# Nanobody substitutions at the interface with a Micrococcales cupin

The target was a cupin domain-containing protein from Micrococcales.

Target sequence: MNIEPVLPTTKNPPERFAGDVWLDPIAMPHEEGQTMVVATVRFAPGARTAWHSHEYGQYLRVTQGIGRFGTRDGKIIEVHPGQTLYTPPGEEHWHAAAPGCFMEHIAMLQNGEDPSTLQRARHPRLRPRREGHGSP

Starting nanobody, numbered sequentially along the chain: QVQLVESGGGLVQAGGSLRLSCAASGSIRSAVFLGWYRQAPGKQRELVAAIIVGLFTDYADSVKGRFTLSRDNAKNTVYLQMNSLKPEDTAVYYCNVKTLDSYWGQGTQVTVSS

All structures and changes in binding described here were computed, not measured.

## CDR1 and the target's N-terminal loop

The first design carried S30Y in CDR1, replacing a serine that only grazed target M28 and P29. Its predicted binding was about as strong as that of the starting nanobody. The tyrosine lay against target P5 and L7, and binder R29 traded its contact with target E31 for hydrogen bonds to P29 and H30. The new contacts brought no evident benefit, and the starting sequence remained the current lead.

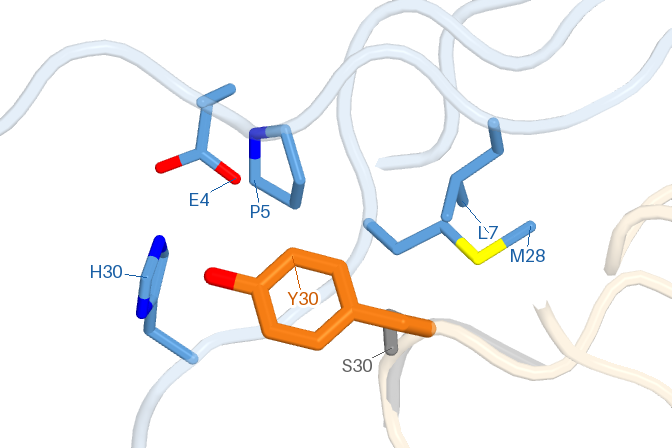
S30Y near target P5, L7 and M28, with the old binder laid onto the new pose, the old side chain gray, the new one orange and target residues blue. Throughout, dashed lines are the polar contacts of just the one model drawn; the discussion ignores those that don't recur across predictions.

## CDR2 and the target's strands

G54Y replaced a glycine that made only glancing contact with target L109 and N111. The predicted change in binding was an increase, and this design became the current lead. Y54 packed against target M28, P29 and V37, suggesting that its ring covered a nonpolar patch that glycine had left open.

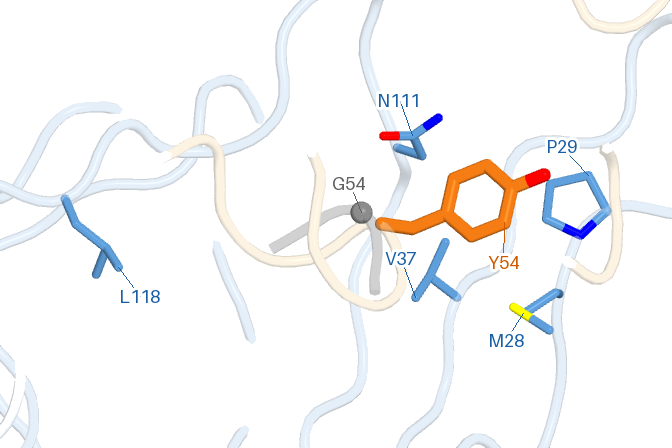
G54Y with target M28, P29, V37 and N111.

The next design combined V53T, Y54F and D58S. Binder V53 had touched target T10 and P25, Y54 had covered the M28 patch, and D58 had formed a salt bridge with target R16. Predicted binding strength fell sharply, and the substitutions were dropped. The binder could not be placed reliably, so no contacts explained the loss. Added polarity at 53, the missing hydroxyl at 54 or the shorter side chain at 58 could each have contributed.

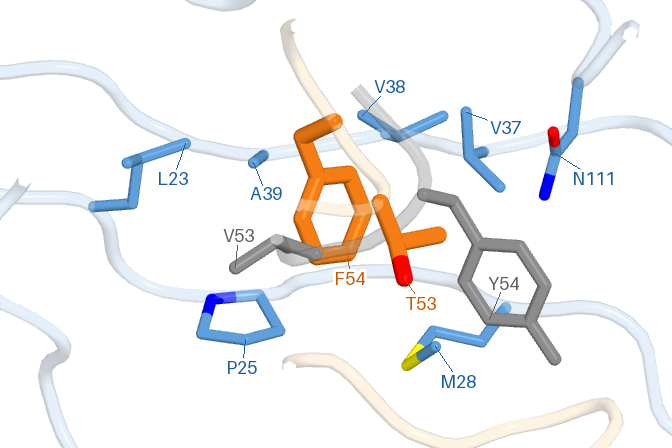
Y54F and V53T with target L23, P25, M28 and V37.

V53I and F56D altered the same valine and a phenylalanine that rested on target F17, L23, H52 and L118. The prediction was that making both would severely compromise binding, and the current lead was kept. No dependable binding geometry emerged. A carboxylate in a largely hydrophobic site was a plausible cause, although F56D was not tested alone.

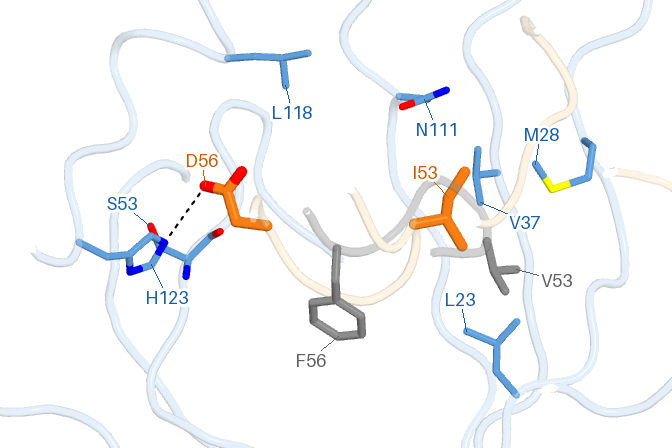
V53I and F56D with target L23, M28, V37 and L118.

I52S and Y59M replaced an isoleucine that touched target P13 and a tyrosine that met target T117 and hydrogen-bonded through its backbone to R16. Modelled binding was far weaker than in the current lead, and neither was retained. The binder's position was uncertain, so the loss of packing against target P13 remained only a possible explanation.

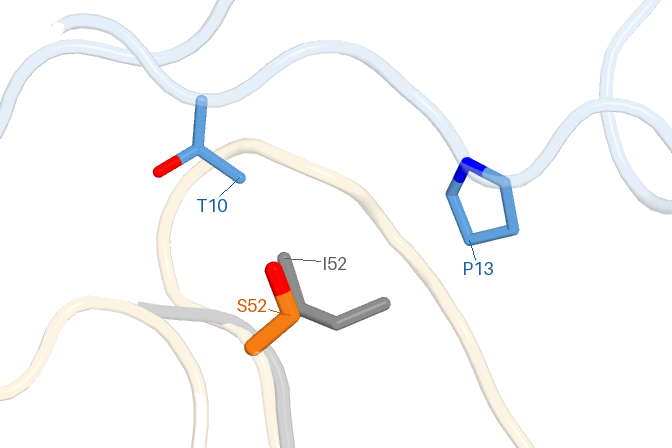
I52S near target T10 and P13, with the variant laid onto the earlier design's pose.

L55I and F56W came next. Binder L55 had contacted target V37 and L109, while F56 occupied the site around target F17 and L23. The computed effect was a gain in binding, and both entered the current lead. I55 kept the leucine's partners and added target L23, while W56 held F17, L23 and L118 and exchanged H52 for N12. The pair probably fitted this surface more fully while preserving its hydrophobic character.

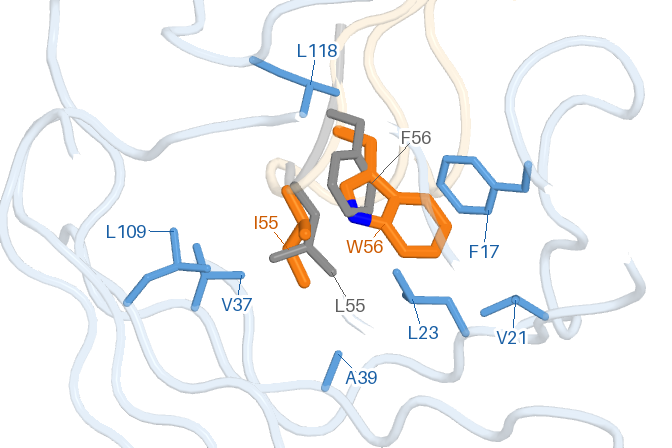
F56W and L55I with target F17, L23, V37, L109 and L118.

## The hydrophobic face and its flanking loops

V32I, V53A, I55F and T57W were introduced together. On the target, V32 had touched L7 and P25; V53 had touched L23, P25 and M28; I55 had touched L23, V37 and L109; and T57 had brushed S116 and L118. Predicted binding strength declined, and the set was discarded. F55 spread further across the strands and W57 reached target P115, but A53 kept only M28, and both I32 and A53 lost P25. The added bulk may have failed to offset thinner packing around target P25.

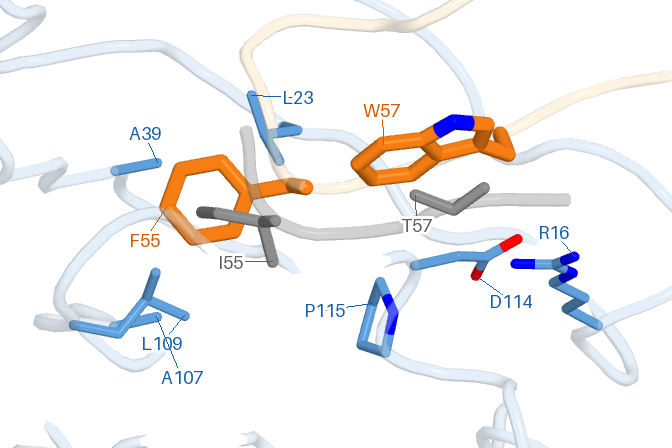
I55F and T57W with target L23, A39, A107, L109 and P115.

Another design carried R29F, Y54F, D58H and T99I. Binder R29 had lain against target H30 and E31, Y54 had covered the M28 patch, D58 had paired with target R16, and T99 had skimmed target P8. Making these substitutions was expected to impair binding greatly, and none was kept. F29 met target E31 and E32, while F54 and I99 retained their predecessors' contacts. H58 hydrogen-bonded to target E15 but lost R16, as did the backbone of binder Y59. Disengagement from R16 was a possible cause, though no substitution was isolated.

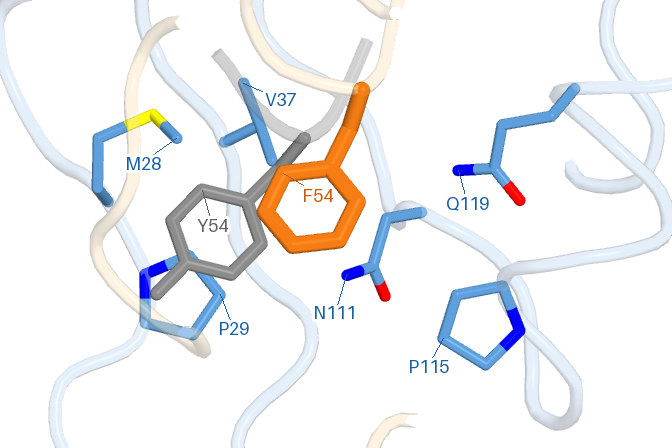
Y54F with target M28, P29, V37 and N111.

W56L alone replaced the tryptophan that contacted target N12, F17, L23 and L118. This variant was predicted to bind more weakly than the current lead, so W56 stayed. Leucine reached only F17 and L23, suggesting that the site rewarded a broad aromatic surface beyond simple hydrophobicity.

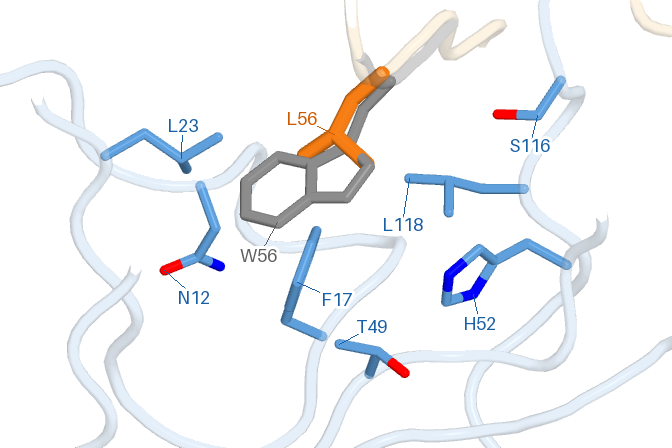
W56L with target N12, F17, L23 and L118.

## CDR1, CDR3 and the polar edge of CDR2

V32F and L100P changed two residues that touched target L7, with V32 also touching P25. The computed change in binding was negligible, and the current lead stood. F32 met target L7 and P8, and P100 met P5 and L7. The binder also shifted, gaining a salt bridge from its K64 to target E15 and losing the one from its D58 to target R16. These gains and losses may have cancelled.

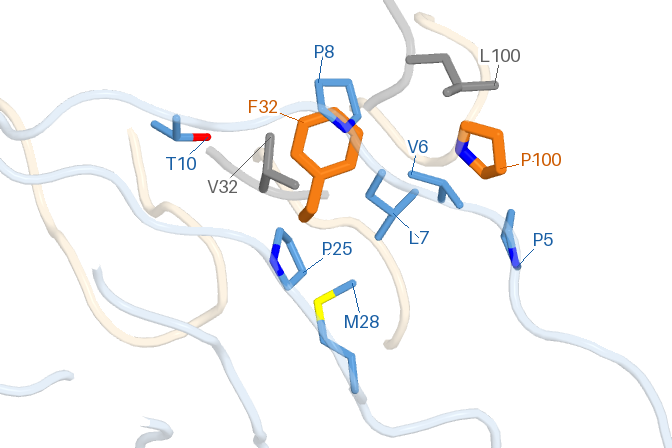
V32F and L100P with target P5, L7, P8 and P25.

F33N, V53L, K98E and T99Y followed. Binder F33 and K98 had no persistent target contact, V53 sat on target L23, P25 and M28, and T99 scarcely reached target P8. Predicted binding strength grew, and all four were carried forward. N33 hydrogen-bonded to target T10, Y99 packed against target L7, L53 kept the valine's partners, and E98 made no lasting contact. The new hydrogen bond and aromatic packing plausibly helped, but their contributions could not be separated.

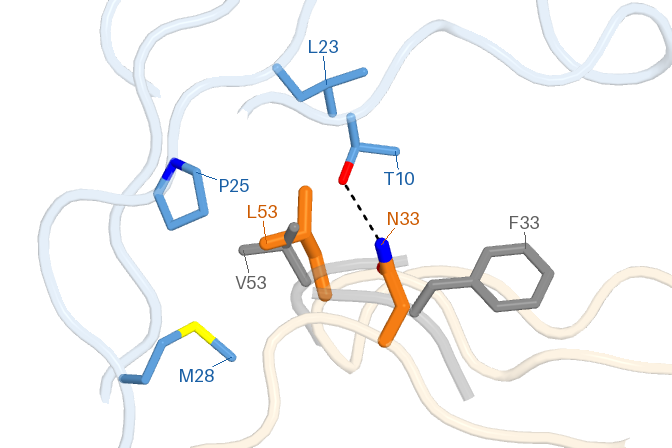
V53L and F33N with target T10, L23, P25 and M28.

D58N and L100P replaced the aspartate that touched target P13 and paired with R16, and the leucine lying on target P5 and L7. If made together, they were predicted to compromise binding, and the design was set aside. N58 still hydrogen-bonded to target R16, but P100 kept only P5, and binder Y99 also lost target L7. In this background, proline may have constrained CDR3 and drawn it away from L7.

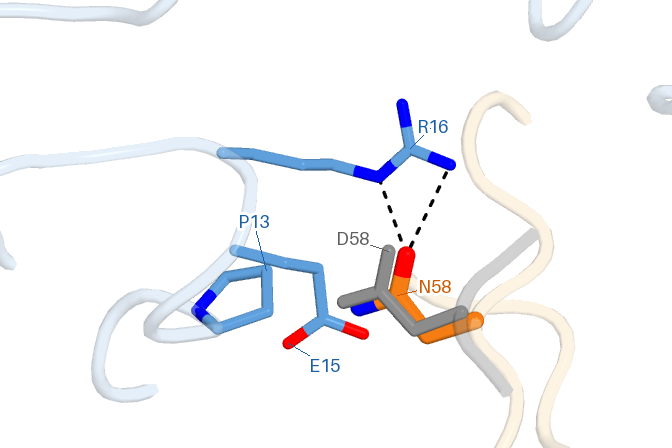
D58N with target P13, E15 and R16.

D58N was then combined with V32F and D101K. In the current lead, D58 still paired with target R16, V32 touched target L7 and P25, and D101 had no stable partner on the target. Modelled binding was stronger, and this design became the current lead. F32 spanned target L7, P8, P25 and M28, N58 hydrogen-bonded to target E15 and R16, and K101 formed no steady contact. The salt bridge therefore appeared dispensable here. Broader packing by F32, which had missed P25 and M28 in its earlier appearance, may have contributed to the gain.

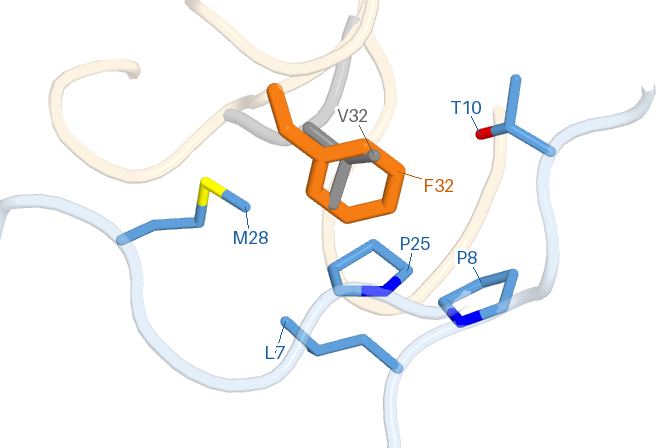
V32F with target L7, P8, P25 and M28.

## The target loops around P13 and H30

I52V shortened the binder side chain resting on target P13. Essentially no change in binding was predicted, and I52 was retained. Valine still reached P13, so the extra carbon of isoleucine seemed to matter little.

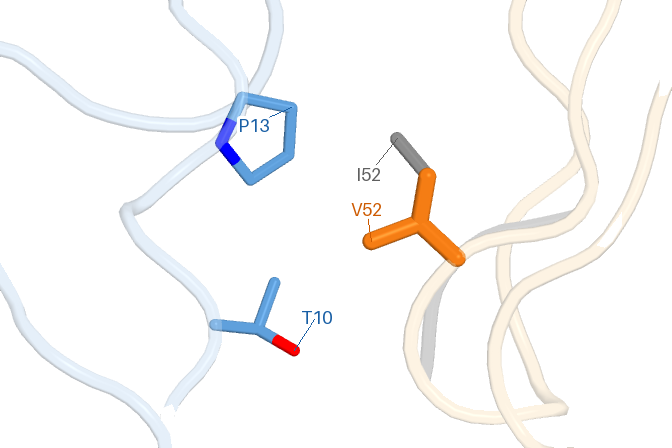
I52V with target T10 and P13.

R29N, S30L, I52L and L53Y were applied together. Binder R29 had lain along target H30, E31 and E32, and S30 had hydrogen-bonded to target P29 and H30. I52 had touched target P13, and L53 had sat among target L23, P25, M28 and A39. Predicted binding strength dropped steeply, and the current lead was unchanged. With no trustworthy model of the complex, crowding by Y53 and loss of the serine's hydrogen bonds remained conjectures.

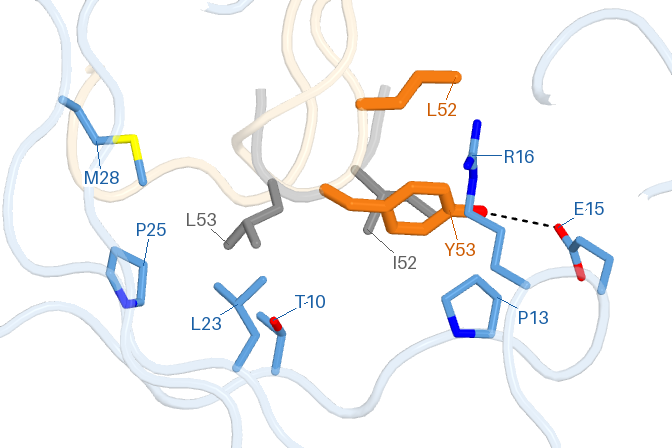
L53Y and I52L with target P13, L23, P25 and M28.

## The interface as a whole

The best design carried V32F, F33N, V53L, G54Y, L55I, F56W, D58N, K98E, T99Y and D101K. It was predicted to bind far better than the starting nanobody, and its interface was modelled with confidence.

Final sequence: QVQLVESGGGLVQAGGSLRLSCAASGSIRSAFNLGWYRQAPGKQRELVAAIILYIWTNYADSVKGRFTLSRDNAKNTVYLQMNSLKPEDTAVYYCNVEYLKSYWGQGTQVTVSS

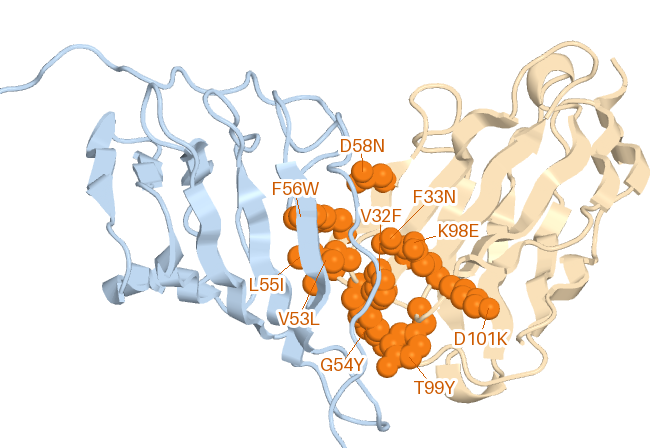
The final complex, with the target pale blue, the binder pale orange and side chains that differ from the start shown as orange spheres.

The predictions favored a hydrophobic CDR2 laid across the target's strands. The clearest evidence, from single substitutions, supported tyrosine at binder position 54, over target M28, P29 and V37, and a large aromatic residue at 56, beside target F17 and L23. Medium-sized aliphatic residues suited binder positions 53 and 55, and either isoleucine or valine served at 52.

Around this core, the favored combinations covered the target's N-terminal loop with binder F32, Y99 and L100. They also placed small polar side chains at binder positions 30, 33 and 58, which hydrogen-bonded to target H30, T10 and R16, respectively.

The predictions disfavored shrinking W56 to leucine. Less certainly, because these substitutions came in groups, they argued against aspartate at 56, serine at 52, phenylalanine at 54, serine or histidine at 58, and very small, polar or aromatic residues at 53. Neither design with proline at 100 improved predicted binding.